# Mutating a nanobody against a DUF1653 domain-containing protein

The target was the DUF1653 domain-containing protein of Faecalibaculum rodentium.

Target sequence: MKRELHVGRGYKHFCGKTYIPQKVVRNADNPEQLMVVYCYPNAGEWWVRSLDEFMSEVDHDKYPYVKQKYRFECAEDEEQE

Starting nanobody, numbered sequentially along the chain: QVQLVESGGGSVQPGGSLRLSCVVSGYISSVAVMGWFRQVPGKGLEWVSGIYIASGDTYYADSVKGRFTISQDNAKNTVYLQMNSLKPEDTAMYYCAADAILPHRPEPTRYWGKGTQVTVSS

A model of the two together, with the target as the first chain:
Amino acid sequence: MKRELHVGRGYKHFCGKTYIPQKVVRNADNPEQLMVVYCYPNAGEWWVRSLDEFMSEVDHDKYPYVKQKYRFECAEDEEQE
Amino acid sequence: QVQLVESGGGSVQPGGSLRLSCVVSGYISSVAVMGWFRQVPGKGLEWVSGIYIASGDTYYADSVKGRFTISQDNAKNTVYLQMNSLKPEDTAMYYCAADAILPHRPEPTRYWGKGTQVTVSS
């Protein structure tokens, strides 16, 4: 499977909110770990999460009713279906 | 922040019906998904049904499809589980759950009710 992060595009989290990745950065405490800086538009809240986690699949054991495969999906991910 | 109170449990014979209710209070505007889980003593927790509050979309475990119906009454902040054609295998403690989206949390926060017992037996 080959997913690419598209900075500046909307990603729908499985909770229903759309977030926008702004930058990919290194974790100074673990420089091999890439991190995604992302925000919820107009809310003024900013988050950071590892790239691997941002691009990862939903835990369907915890959320069995969620149909979304990935924790964050953009429109280009949906073309693969 | 979100409180859930279940009611409507009880004893019923096989083939009978019950309606469970879950009243939501507190920060209800944060609740995105409501659902029901059940647990038989000594077994793991089993998801039963869920509803997305905004869209009204409903989802069911295969074991209850066609027999159970989840619905909502937003004016009363209540979610219902109509359980028809009950079987002894449906005997369990039923828990209401809410997945809330909080502004300072990166993931949904799950809240649980205290549970209501459903017993299906002759």

All structures and changes in binding described here were predicted by computer, not measured.

## Design 1: I28->T

Consider I28->T. Relative to the starting design, predicted affinity was about the same. Neither isoleucine nor threonine at this CDR1 position made steady contact with the target, which probably explains the indifference. The starting design remained the current lead.

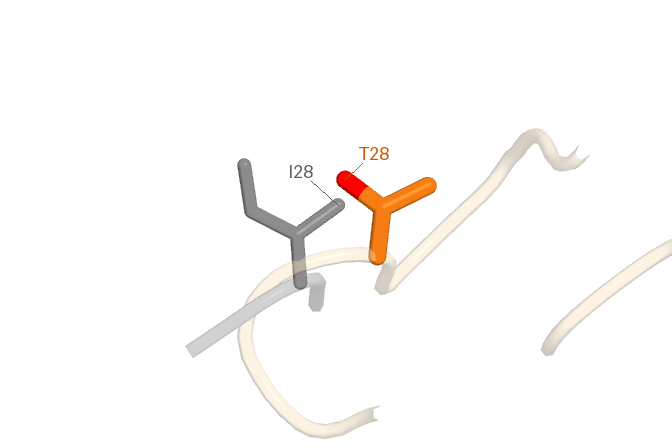
I28->T, with no target residue near enough to draw; close-ups show the old side chain in gray, the new one in orange and target residues in blue. The close-ups each come from a single predicted structure, whose polar contacts are dashed; the discussion ignores those that don't recur across predictions.

## Design 2: I101->L and P108->T

In the variant with I101->L and P108->T, both in CDR3, the modelled interaction was preserved. Leucine kept isoleucine's packing against target C15 and K17 and added H13. Threonine retained proline's contacts with target F14 and C15, lost H13 and hydrogen-bonded to Y63. New contacts, including some elsewhere, brought no net benefit, and neither mutation was kept.

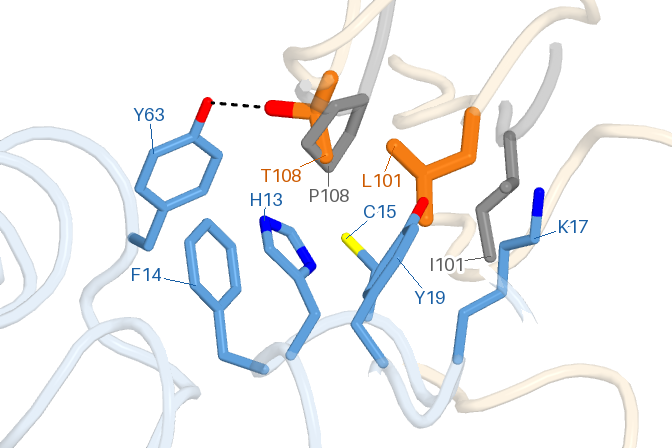
I101->L and P108->T beside target H13, F14, C15, K17 and Y63.

## Design 3: P103->T and P108->F

For P103->T with P108->F, predicted binding moved downward. In the current lead, binder P103 only grazed target E45, while P108 lay against target H13, F14 and C15. The variant could not be placed reliably on the target. Phenylalanine may have been too bulky, or CDR3 may have missed the rigidity of its prolines. Both mutations were dropped.

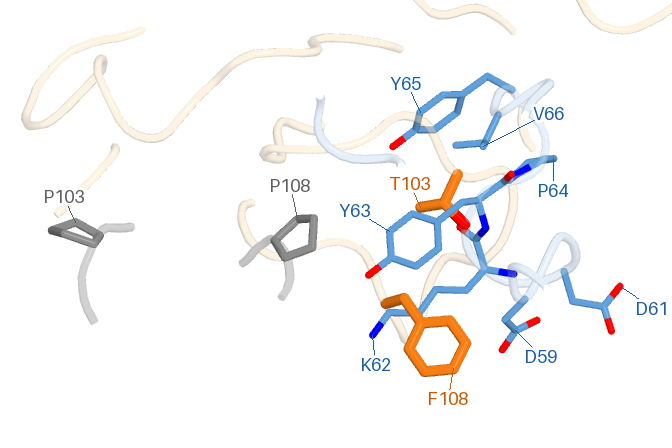
P103->T and P108->F laid onto the earlier pose, near target K62, Y63, P64 and Y65.

## Design 4: Y59->R and I101->Y

The predicted outcome of Y59->R and I101->Y was a large improvement. In CDR2, Y59 had rested against target K67. Arginine kept that contact despite the shared positive charge, and also packed against target Y65 and hydrogen-bonded to its backbone.

In CDR3, tyrosine retained isoleucine's contacts with target C15 and K17, added packing against H13, and hydrogen-bonded to H13 and the backbone of C15, G16 and K17. A ring bearing a hydroxyl can both cover a surface and pair with its polar groups, which plausibly suited this patch. Binder A32, V33 and Y52 also gained contacts. The credit could not be divided, and both mutations entered the current lead.

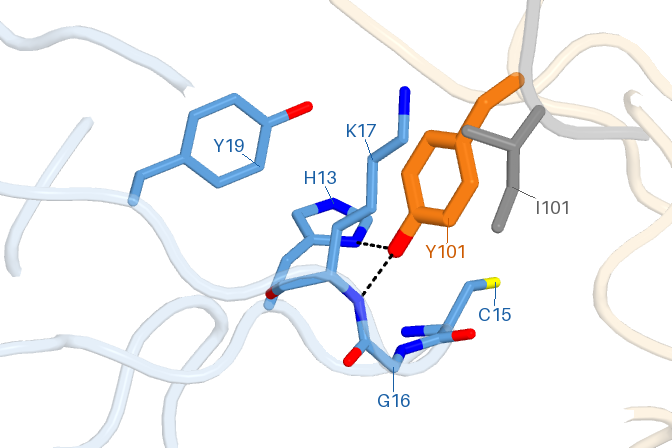
I101->Y among target H13, C15, G16, K17 and Y19.

## Design 5: H104->G and E107->D

With H104->G and E107->D in CDR3, predicted affinity rose. Glycine gave up histidine's hydrogen bonds to target E45 and only brushed target W47. Aspartate kept glutamate's salt bridges to target R49 and R71, but no longer sat close to the negatively charged target E53. Reduced repulsion may have helped, as may glycine's backbone freedom. The pair was carried forward.

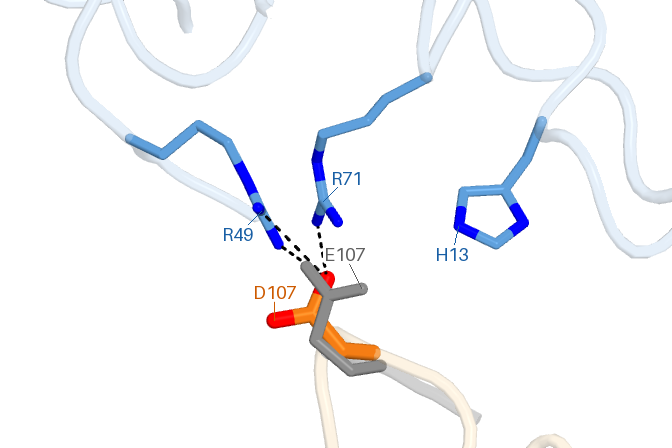
E107->D with target H13, R49 and R71.

## Design 6: P106->L

Consider P106->L, also in CDR3. Relative to the current lead, predicted affinity was raised. Proline had packed against target W47, with a backbone hydrogen bond to R49. Leucine instead lay against target R49, E53 and R71, and its backbone bonded to H13. Long charged side chains have nonpolar stems that can accommodate a leucine, and removing proline may have let the loop resettle. Binder Y101 also traded its hydrogen bond with target H13 for one with Y19. This design became the current lead.

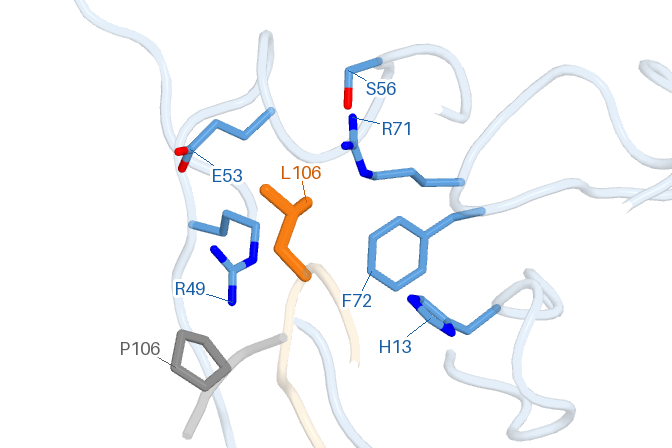
P106->L, with the old binder laid onto the new pose, near target H13, R49, E53 and R71.

## Design 7: R110->N

In the R110->N variant, the predicted interaction was greatly weakened. This CDR3 arginine had hydrogen-bonded to the backbone of target K62 and packed against Y63. With asparagine, no dependable pose emerged. The shorter, neutral side chain probably could not span the distance, and the mutation was discarded.

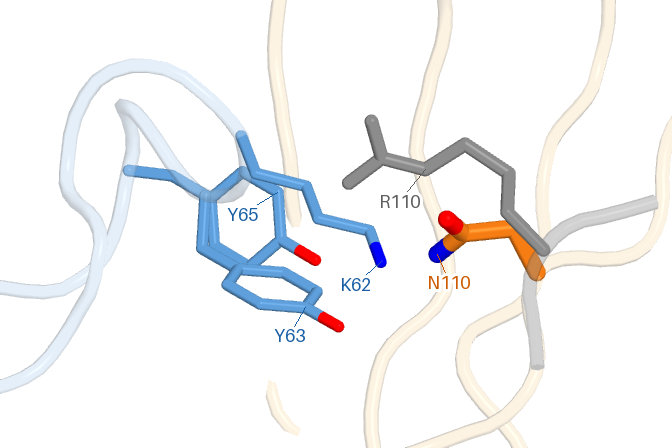
R110->N beside target K62, Y63 and Y65.

## Design 8: Y101->P and L106->P

For Y101->P with L106->P, predicted binding went sharply downward. Binder Y101 had covered target H13, C15, K17 and Y19, and L106 had lain against target R49, E53 and R71. The variant had no trustworthy pose. Since earlier leads tolerated P106, replacing the tyrosine with a small, backbone-constraining proline was probably the greater harm. Neither mutation was kept.

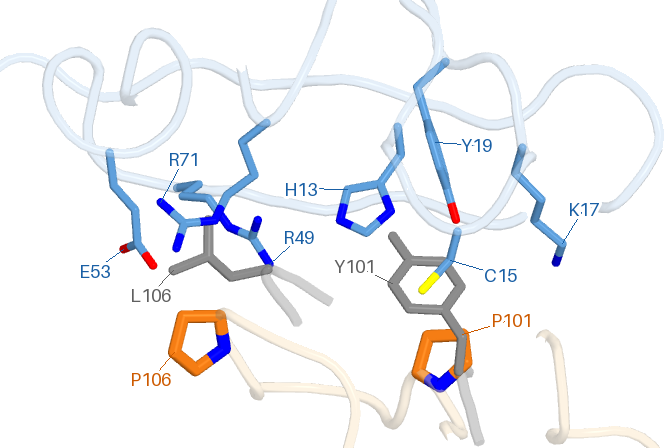
Y101->P and L106->P with target H13, C15, K17, Y19, R49, E53 and R71.

## Design 9: R110->G

The predicted outcome of R110->G was a large loss. Glycine had no side chain to replace arginine's contacts with target K62 and Y63, and the binder's placement became uncertain. As with asparagine, this suggested that the arginine was an anchor. The current lead stood.

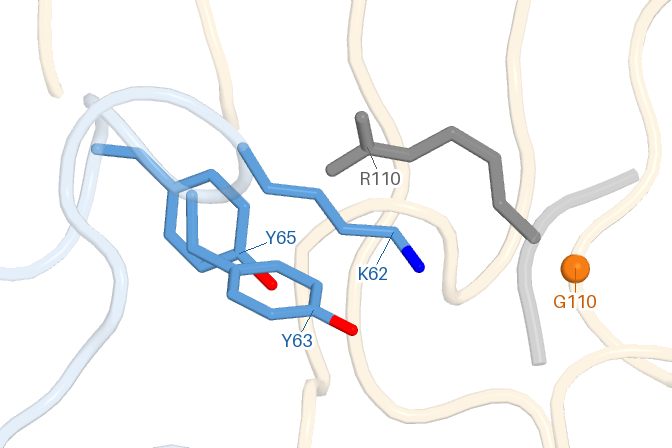
R110->G laid onto the earlier pose, near target K62, Y63 and Y65.

## Design 10: Y52->R and Y101->F

With Y52->R and Y101->F, predicted affinity fell. In CDR2, arginine kept tyrosine's hydrogen bond to the backbone of target F14 but lost its packing against C15 and Y65. Phenylalanine at 101 kept the ring contacts but could not hydrogen-bond to target Y19. Either loss could have mattered, and both mutations were rejected.

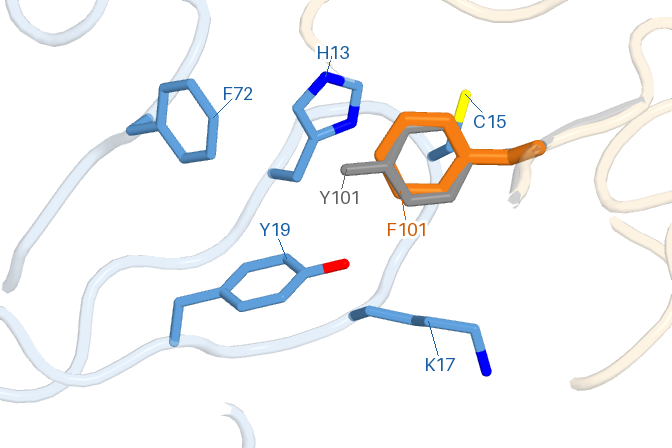
Y101->F among target H13, C15, K17 and Y19.

## Design 11: Y101->Q and L106->Q

Consider Y101->Q with L106->Q. Relative to the current lead, predicted affinity was greatly lowered. Q101 still touched target C15 and K17 but lost H13 and Y19. Q106 left target H13, E53 and R71, hydrogen-bonding instead to Y19 and Y38, while binder G104 lost its backbone bonds to those same tyrosines. The new polar contacts apparently could not replace the original arrangement, and the pair was dropped.

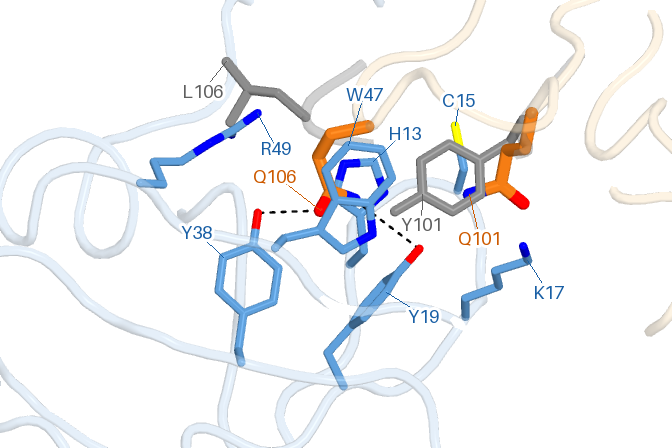
Y101->Q and L106->Q, with the old binder laid onto the new pose, near target H13, K17, Y19, Y38 and R49.

## Design 12: P103->L

In the P103->L variant, the modelled interaction was preserved. Leucine packed against target K17 and W47 as proline had, and also reached Y40. The site seemed to accept a larger nonpolar side chain without rewarding it, so the current lead kept its proline.

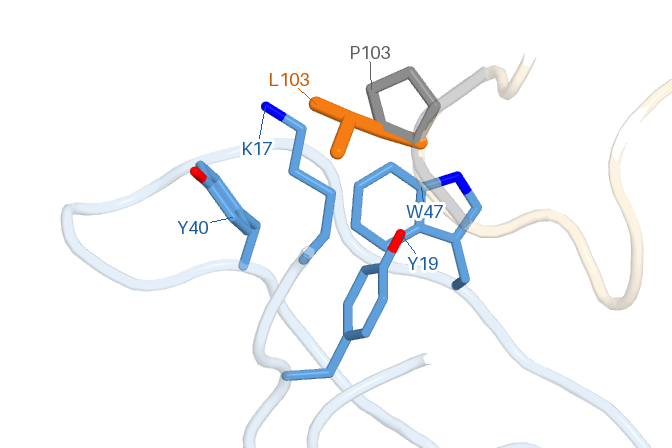
P103->L beside target K17, Y19, Y40 and W47.

## Design 13: G104->V

For G104->V, predicted binding moved steeply downward. In the current lead, the glycine backbone hydrogen-bonded to target Y19, Y38 and R49. Valine packed against target W47 but kept only the R49 bond, and binder Y101 lost its contact with target K17 and its bond to Y19. A branched side chain probably prevented the loop's close approach. Glycine was retained.

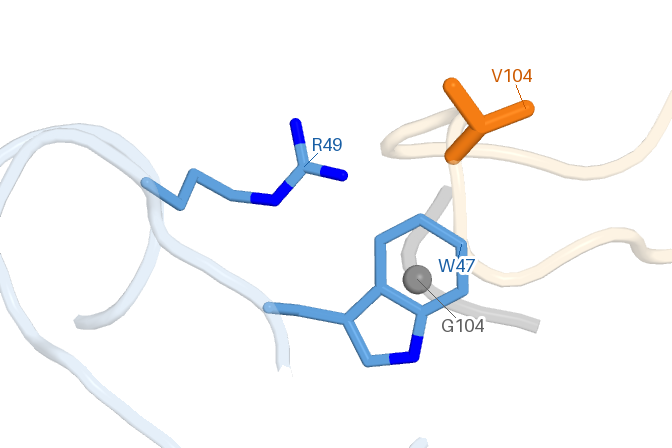
G104->V, with the old binder laid onto the new pose, near target W47 and R49.

## Design 14: Y52->M and D99->Y

The predicted outcome of Y52->M and D99->Y was a large loss. M52 kept contact with target Y65 but lost F14 and C15. In CDR3, Y99 gave up aspartate's hydrogen bond to target Y65, though it packed against Y63 and Y65 and bonded to the K62 backbone. The pose shifted, perhaps to accommodate the larger ring, and binder A32, R59 and Y101 each lost a contact. Neither mutation was kept.

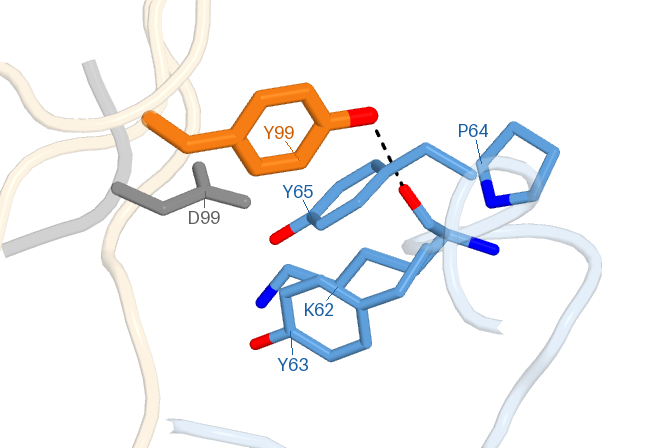
D99->Y with target K62, Y63, P64 and Y65.

## Design 15: G104->W and D107->I

With G104->W and D107->I, predicted affinity fell sharply. Tryptophan added bulk where glycine's backbone had met target Y19, Y38 and R49. Isoleucine removed the charge that had paired with target R71. Either could explain why no reliable pose was found, and both were discarded.

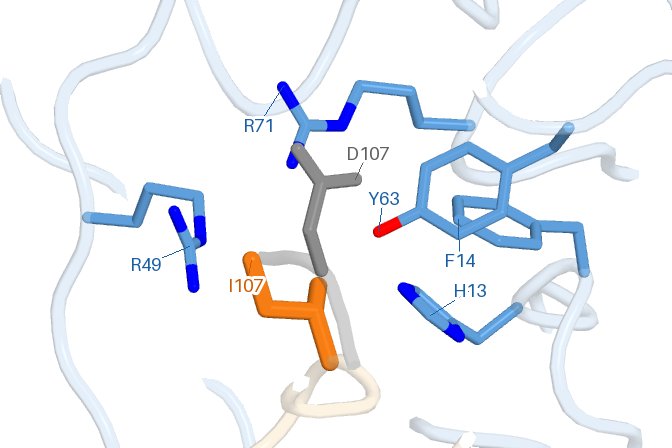
D107->I near target H13, F14, R49, Y63 and R71.

## Design 16: R110->Q

Consider R110->Q. Relative to the current lead, predicted affinity was much lower. Glutamine only skimmed target K62, losing arginine's hydrogen bond there and its packing against Y63. Binder P103 also lost contact with target W47. Polarity alone seemed insufficient without arginine's length or charge, so R110 stayed.

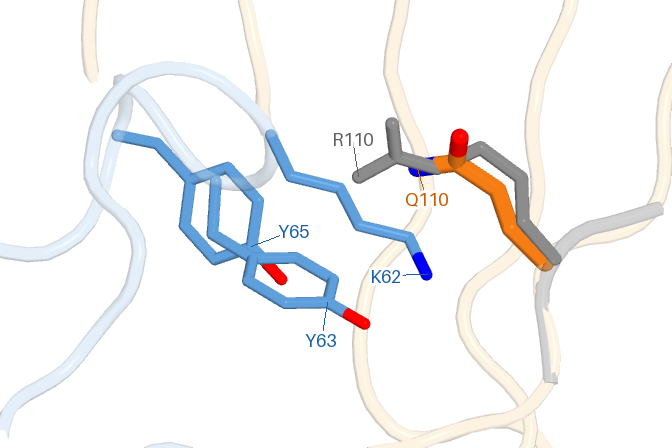
R110->Q beside target K62, Y63 and Y65.

## Design 17: R59->P and R110->I

In the variant with R59->P and R110->I, the predicted interaction was severely weakened. The two arginines had hydrogen-bonded to the backbone of target Y65 and K62, respectively, which neither new side chain could do. No credible pose emerged. The other replacements of R110 suggested that its loss could suffice, leaving the effect of R59->P unknown. The current lead was unchanged.

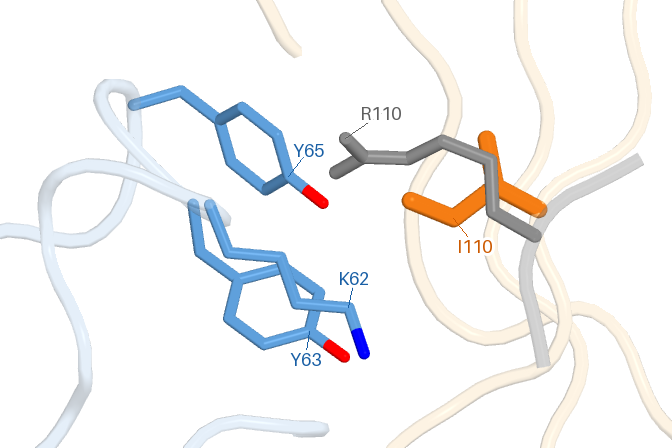
R110->I near target K62, Y63 and Y65.

## Design 18: Y101->F

For Y101->F alone, predicted binding moved downward. Phenylalanine still packed against target H13, C15, K17 and Y19, but the hydrogen bond to Y19 was gone. This isolated the hydroxyl as a likely contributor and showed that design 10's decline did not require Y52->R. Tyrosine was kept.

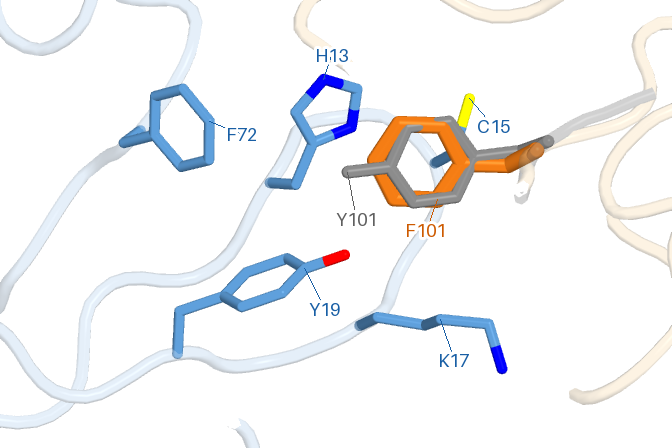
Y101->F against target H13, C15, K17 and Y19.

## The final design

Design 6 was the best overall, carrying Y59->R, I101->Y, H104->G, P106->L and E107->D. Its interface was modelled with confidence, and it was predicted to bind far better than the starting nanobody.

Final sequence: QVQLVESGGGSVQPGGSLRLSCVVSGYISSVAVMGWFRQVPGKGLEWVSGIYIASGDTRYADSVKGRFTISQDNAKNTVYLQMNSLKPEDTAMYYCAADAYLPGRLDPTRYWGKGTQVTVSS

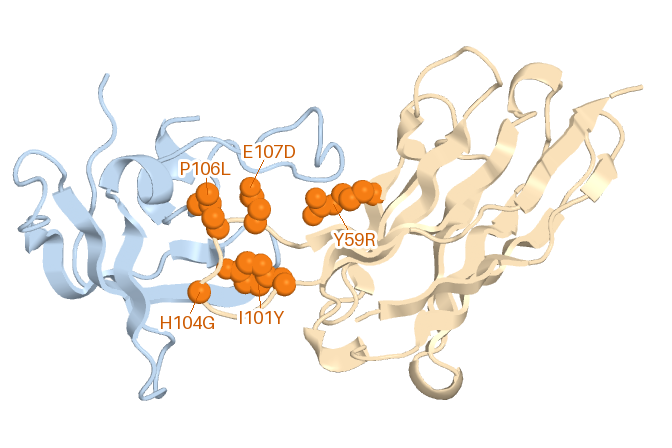
The final complex, with the target in pale blue, the binder in pale orange and the side chains that differ from the start as orange spheres.

## What this target wants from a binder

The predictions favored an interface carried mainly by CDR3, with the clearest evidence at four binder positions. Position 101 favored tyrosine, with its ring against target H13, C15, K17 and Y19 and its hydroxyl bonded to Y19. Position 104 favored glycine, whose backbone could approach target Y19, Y38 and R49. Position 106 favored leucine over proline, against target R49, E53 and R71. Position 110 favored arginine, reaching target K62 and Y63, over every replacement tried.

Other preferences rested on paired mutations and were less certain. These were a short acidic side chain at 107 facing target R71, and Y52, R59 and D99 gathered around target Y65. Binder positions 28 and 103 each tolerated a substitution without predicted gain.

The predictions argued against replacing R110, adding bulk at 104, or removing even the hydroxyl from Y101. New contacts did not guarantee better predicted binding, especially when they came at the expense of the loop's existing hydrogen bonds.